The target was HPr from a member of the Spirochaetota, a small phosphate-carrier protein of the bacterial phosphotransferase system. Its binding site was a largely helical surface that combined nonpolar and positively charged side chains.

Target sequence: MVNRELTVCNRAGIHARPAANIVKLANKFKSELFLEKETMKINGKSIMGIITLGATYQSKINMICEGPDEQEMADAIQNLFKNRFEE

Starting minibinder, 69 residues: SLAERVAAELIQLVKNAKSIEELVDGIVKMLKRHPRATRRLLMRIKRDGSAELRREAGPGRYDTFMALL

Here is the predicted structure of the unmutated complex.
Amino acid sequence: MVNRELTVCNRAGIHARPAANIVKLANKFKSELFLEKETMKINGKSIMGIITLGATYQSKINMICEGPDEQEMADAIQNLFKNRFEE
Amino acid sequence: SLAERVAAELIQLVKNAKSIEELVDGIVKMLKRHPRATRRLLMRIKRDGSAELRREAGPGRYDTFMALL
């Protein structure tokens, strides 16, 4: 299990396009991805789940990766957040 | 109505997409064009499912789509 804190770096927050980019990247890995904000934990491979999370600029999000490629997934997703979801 | 057009567009997307990436990209396009109607439709399908979508797109494509919600 990999557990890391991420920060939302784009000013518009996590809307449909960032959510899609997260889902597309996560689906390249076998591991499960969860994103947690405050009391809400959602499936990181669910586009509607991510949109519902409602993360805004500078929000802190807990990322949890569980599976055979969990470290690789965590590194990729963290990099996506650092690049403001630009791939 | 707008709701009916958006629902029809979603059905065609799910029937025709050739990959998860195409499906996700198509959903994003719909959200850009009709953000509130598309979001409302997707949330309803997430909650209740859609017999029409399952019938029109087939159970395999339907299950793939539902996994993204």
């Amino acid at each position: 299990m990999v557990n890391r804190e991420l920060t939302v770096c784009n000013r518009a927050g996590i809307h449909a396009r960032p959510a899609a980019n997260i889902v597309k990247l996560a689906n390249k890995f076998k591991s499960e991805l969860f994103l947690e904000k405050e009391t809400m934990k959602i499936n990181g491979k669910s586009i509607m789940g991510i949109i519902t999370l409602g993360a805004t600029y500078q929000s802190k999000i807990n990322m949890i990766c569980e599976g055979p490629d969990e470290q690789e997934m965590a590194d990729a997703i963290q990099n996506l957040f650092k690049n403001r979801f630009e791939e | 109505s707008l709701a009916e057009r958006v629902a029809a567009e979603l059905i065609q997307l799910v029937k025709n997409a050739k990959s998860i990436e195409e499906l996700v990209d198509g959903i994003v396009k719909m959200l850009k064009r009709h953000p509130r109607a598309t979001r409302r439709l997707l949330m309803r399908i997430k909650r209740d499912g859609s017999a029409e979508l399952r019938r029109e797109a087939g159970p395999g494509r339907y299950d793939t789509f539902m996994a993204l919600l």

The target's helices supplied Ala16, Arg17, Ala20, Val23, Lys24, Asn27, Lys28, Ile47, Met48 and Ile51 to the site, and a loop added Lys45 and Ser46. All structures and binding effects were computed rather than measured. Each mutant was compared with its parent sequence, the best design up to that point.

The predicted affinity of the Arg39→Gln mutant fell below that of the parent sequence. Arg39, in binder helix 3, had only grazed target Met48, Ile51 and Thr52. The mutant could not be placed reliably on the target, so contacts offered no explanation.

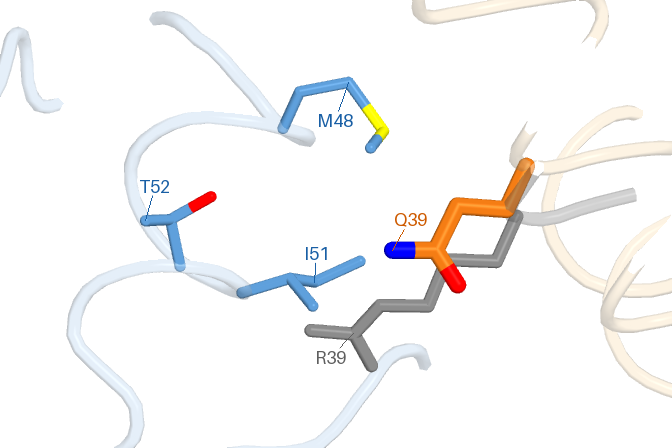
Arg39→Gln, with the old side chain gray, the new one orange, and target Met48, Ile51 and Thr52 blue. Dashes in these pictures mark polar contacts in a single prediction; the discussion ignores those that don't recur across predictions.

The Glu21→Asp mutant was predicted to associate more readily and became the parent sequence. Both acids packed against target Lys24 from binder helix 2. The shorter side chain may have held its charge more favorably by this basic surface, although no new contact appeared.

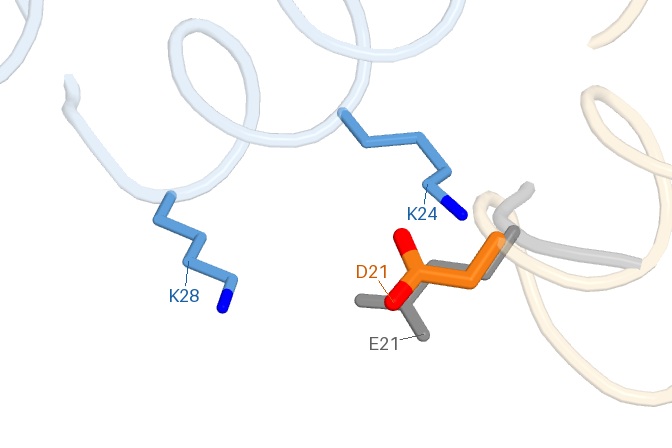
Glu21→Asp beside target Lys24 and Lys28.

Modelling of Leu69→Ile indicated improved binding, and the substitution was kept. The binder's last residue hydrogen-bonded through its backbone to target Ser46 in both forms, leaving the advantage of isoleucine unexplained.

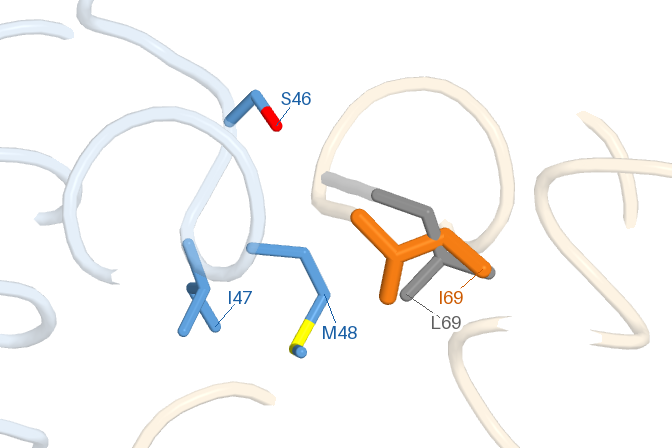
Leu69→Ile beside target Ser46, Ile47 and Met48.

In computed affinity, Lys46→Tyr came out behind the parent sequence. The helix 3 lysine had brushed target Ser46 and Met48, whereas tyrosine found no lasting contact. A rigid ring perhaps suited this spot less well than a flexible chain.

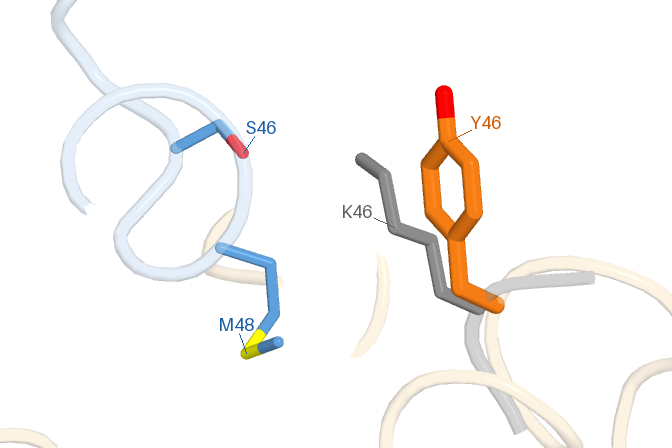
Lys46→Tyr with target Ser46 and Met48.

The Asp25→Ser + Leu42→Met mutant was expected to associate far less readily. In helix 2, salt bridges from Asp25 to target Arg17 and Lys24 gave way to a serine hydrogen bond to Lys24. In helix 3, methionine lay against target Met48 as leucine had, and binder Ile69 gained contact with Met48. Position 25 underwent the greater chemical change, but this mutant could not separate the two effects.

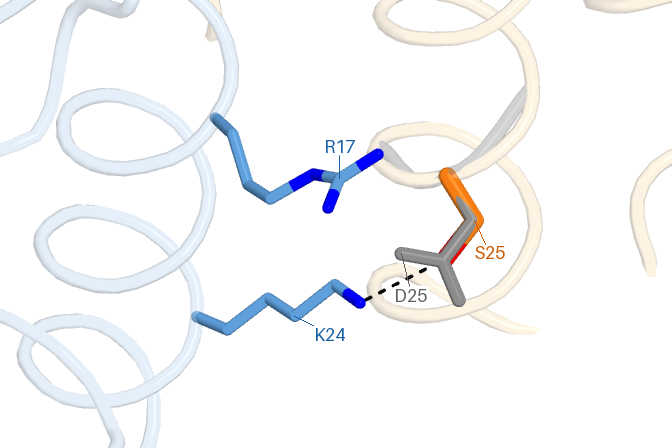
Asp25→Ser beside target Arg17 and Lys24.

Calculations for Arg39→Met + Ala67→Ser gave improved binding, and both were carried forward. Met39 packed against target Met48, which arginine had merely skimmed, and binder Lys46 and Ile69 also settled against Met48. Residue 67, in helix 5, stayed in faint contact with target Lys45. Removing a charge beside a nonpolar patch was a plausible benefit, though the pair left the credit undivided.

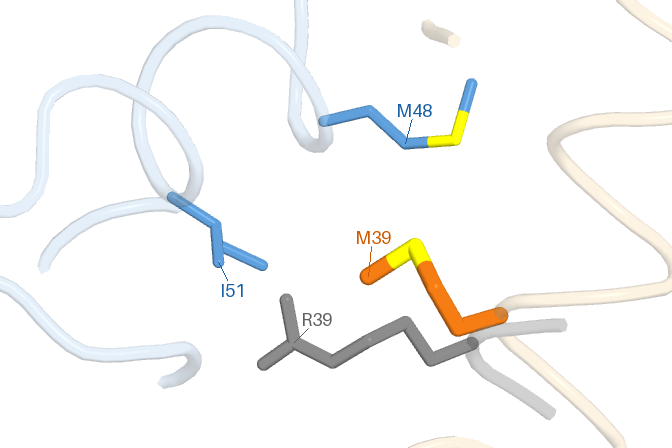
Arg39→Met beside target Met48 and Ile51.

The predicted affinity of Met39→Val was about even with that of the parent sequence, which was retained. Valine still reached target Met48, while binder Met43 replaced Lys46 and Ile69 against that residue. Either nonpolar side chain apparently served at position 39.

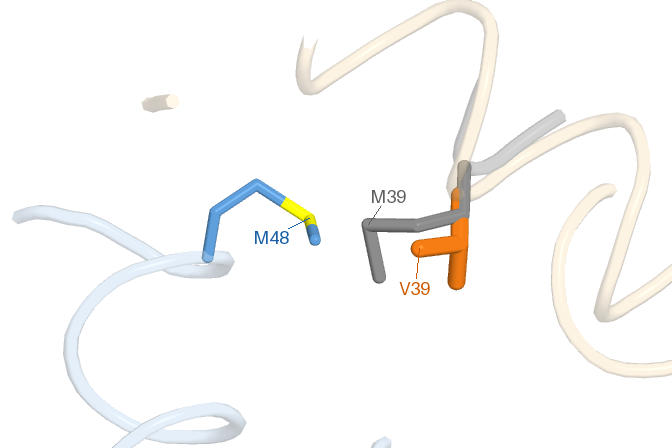
Met39→Val beside target Met48.

The Val28→Ala + Lys32→Glu mutant associated more readily in the model and became the parent sequence. Both substitutions lay in helix 2. Lys32 had put a positive charge near target Arg17, and glutamate turned that repulsion into a salt bridge, while Ala28 preserved valine's contact with target Ala16. Elsewhere, binder Asp21 gained a salt bridge to target Lys28, and binder Val24 and Asp25 gained packing against target Val23 and Lys24, respectively, although Val24 left target Ile47. Charge reversal offered the readiest explanation, but neither substitution was examined alone.

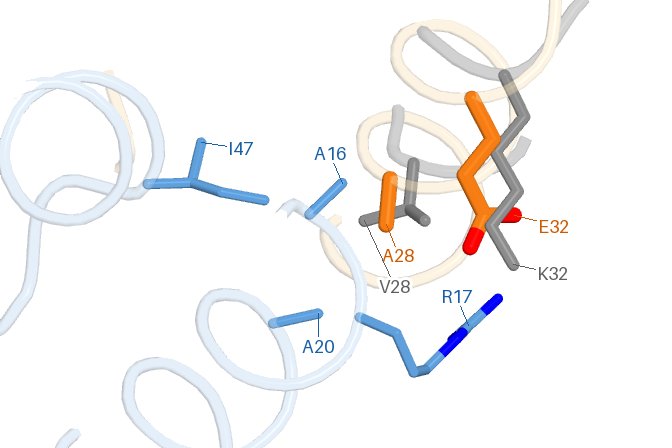
Val28→Ala + Lys32→Glu with target Ala16, Arg17, Ala20 and Ile47.

Modelled binding was essentially unaltered by Asp25→Asn + Leu68→Ile, and neither was kept. Asn25 traded the salt bridge to target Lys24 for a hydrogen bond and still packed against it. In helix 5, Ile68 preserved the main-chain hydrogen bond with target Ile47 and added contact with target Val23.

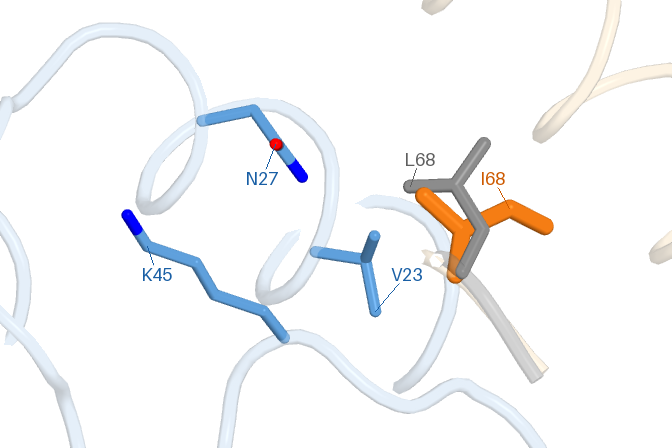
Leu68→Ile with target Val23, Asn27 and Lys45.

The computed affinity of Asp25→Asn alone also came out about even, so aspartate stayed. Asparagine again packed against and hydrogen-bonded to target Lys24, while the bridge from binder Asp21 to target Lys28 disappeared. Neither that bridge nor the charge at position 25 seemed essential in this background.

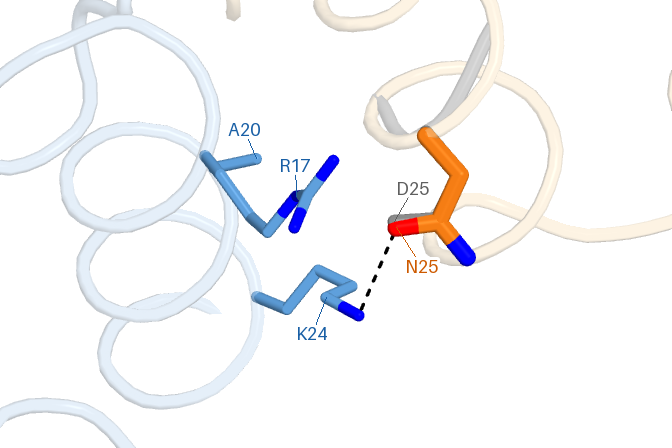
Asp25→Asn with target Arg17, Ala20 and Lys24.

The Leu68→Trp mutant was predicted to associate far less readily. Tryptophan lay against target Val23 and Ile47 and hydrogen-bonded to the backbone of target Lys45, but the main-chain bond with Ile47 was gone. Binder Asp21, Leu31 and Met39 also lost their respective contacts with target Lys28, Ile47 and Ile51. The bulky indole probably made room for itself by shifting the wider interface.

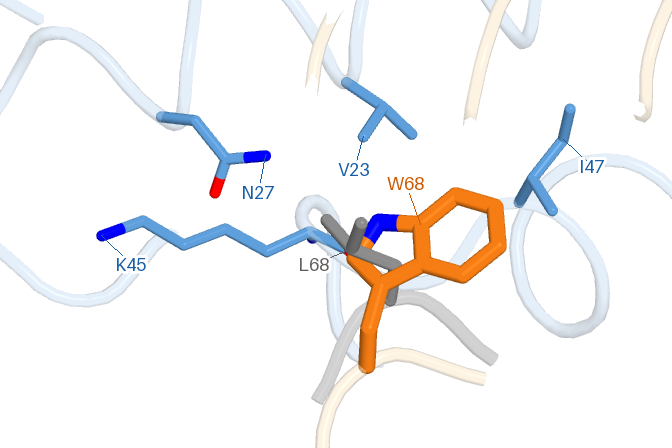
Leu68→Trp with target Val23, Asn27, Lys45 and Ile47.

The reversion Ser67→Ala left modelled binding much the same, and serine was retained. Either residue only grazed target Lys45, which suggested that Met39 had supplied the earlier gain from Arg39→Met + Ala67→Ser.

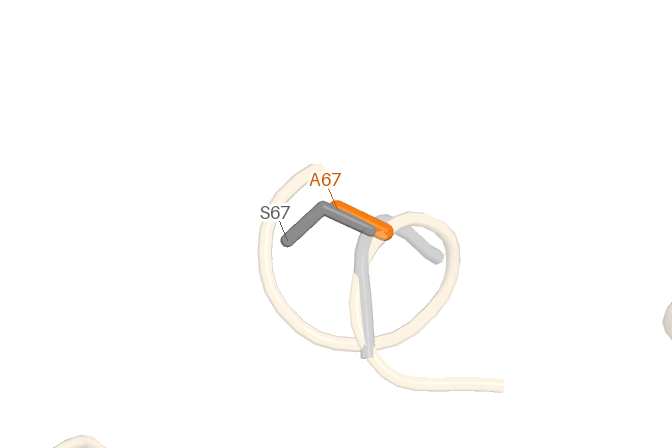
Ser67→Ala, with no target residue close enough to be drawn.

In predicted affinity, Leu42→Ile + Leu68→Met trailed the parent sequence. Residue 42 still met target Met48, and residue 68 kept its main-chain bond with target Ile47. Binder Asp21, Leu31 and Met39 nevertheless lost the same contacts as in the Trp68 mutant. Altered side-chain shape may have disturbed the fit, with either substitution responsible.

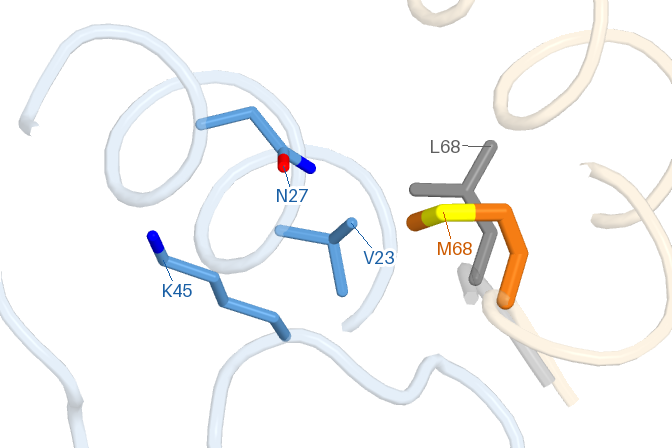
Leu68→Met with target Val23, Asn27 and Lys45.

The Thr64→Ile mutant was expected to associate about as readily as the parent sequence and was set aside. This helix 5 position made no persistent contact with the target, whether polar or nonpolar.

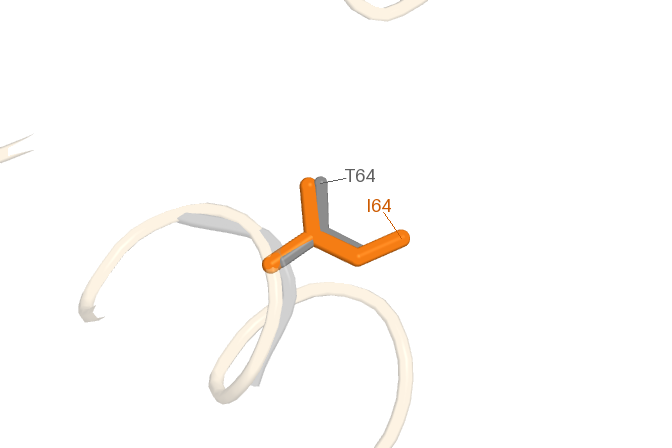
Thr64→Ile, with no target residue near enough to be shown.

Calculations for Leu42→Met alone showed little change in binding, and leucine stayed. Both side chains rested against target Met48. This pointed to Ser25 as the liability in Asp25→Ser + Leu42→Met, perhaps because serine was too short to engage target Lys24 as aspartate and asparagine did, although the parent sequence had since changed.

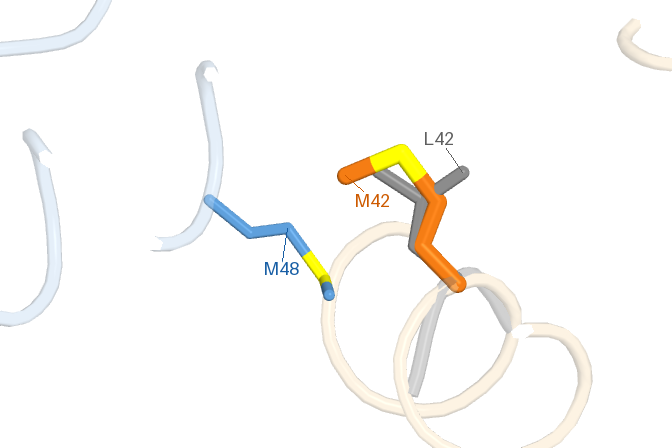
Leu42→Met beside target Met48.

The computed affinity of Val24→Trp fell far behind. Valine, in helix 2, had fitted against target Ala20, Val23 and Lys24, whereas tryptophan left Ala20 and reached Ile47. Binder Asp21, Asp25 and Leu31 lost, respectively, the bridge to target Lys28 and packing against target Lys24 and Ile47. The ring was probably too large for so close an approach.

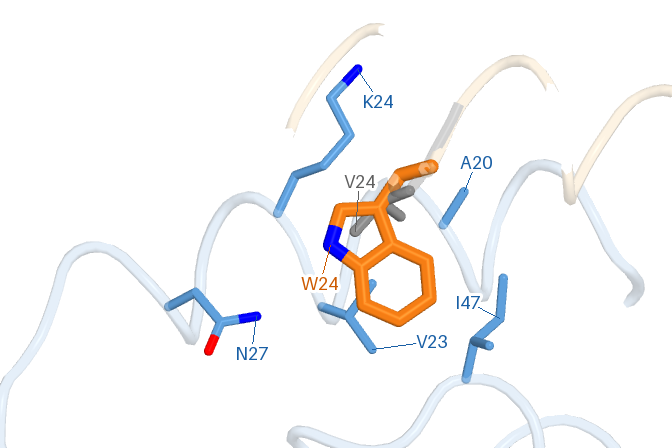
Val24→Trp with target Ala20, Val23, Lys24, Asn27 and Ile47.

The Leu31→Trp + Ile69→Asn mutant associated less readily in the model. In helix 2, Trp31 kept contact with target Ala16 but exchanged Ile47 for Met48 and Ile51. Asn69 retained the backbone bond to target Ser46 but no longer packed against Met48, and binder Met39 and Leu42 parted from target Ile51 and Met48, respectively. Crowding by the ring, a more polar terminus, or both could have been responsible.

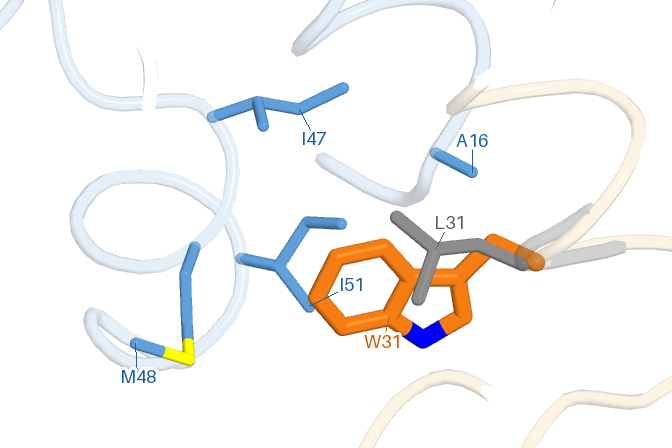
Leu31→Trp with target Ala16, Ile47, Met48 and Ile51.

Modelling of Leu68→Ser gave essentially unaltered binding, and the parent sequence stood. Serine maintained the main-chain hydrogen bond with target Ile47, which implied that the backbone mattered more here than a nonpolar side chain.

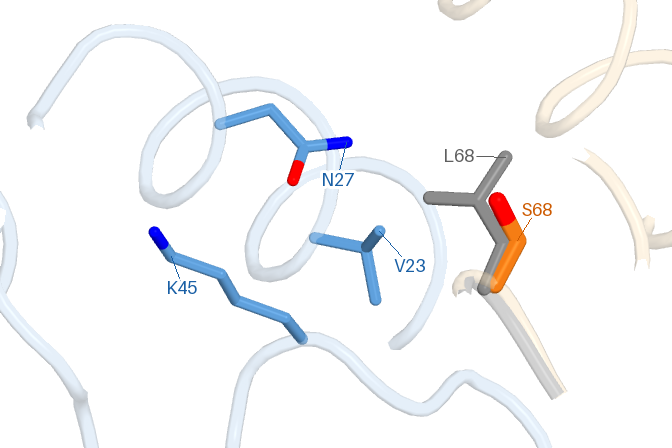
Leu68→Ser with target Val23, Asn27 and Lys45.

The best design overall carried Glu21→Asp + Val28→Ala + Lys32→Glu + Arg39→Met + Ala67→Ser + Leu69→Ile. Its interface was modelled with confidence, and its predicted binding was far better than that of the starting minibinder.

Final sequence: SLAERVAAELIQLVKNAKSIDELVDGIAKMLERHPRATMRLLMRIKRDGSAELRREAGPGRYDTFMSLI

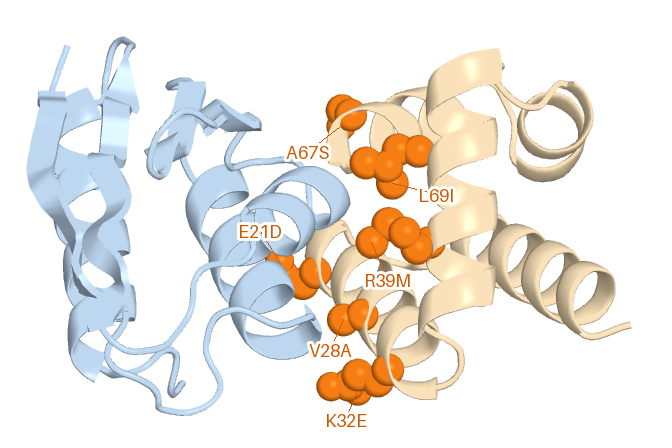
The final complex, with the target pale blue, the binder pale orange and the side chains that differ from the start as orange spheres.

The predictions favored a binder that covered the target's nonpolar patch with modestly sized side chains. Binder Val24, Ile27, Ala28 and Leu31 together met target Ala16, Ala20, Val23 and Ile47. Target Met48 was surrounded by methionine or valine at binder position 39 and leucine or methionine at 42, joined in the best design by Lys46 and Ile69. The target's basic residues were best matched by binder Asp21 near Lys24 and Lys28, Glu32 opposite Arg17, and aspartate or asparagine at 25 against Lys24. The backbone of binder residues 68 and 69 hydrogen-bonded to target Ile47 and Ser46, with leucine, isoleucine or serine tolerated at 68. The predictions weighed most clearly against tryptophan at binder positions 24 and 68, and also against Gln39 and Tyr46. On the less certain evidence of paired substitutions, they disfavored Ser25, a positive charge at 32, and the combinations Trp31 with Asn69 and Ile42 with Met68.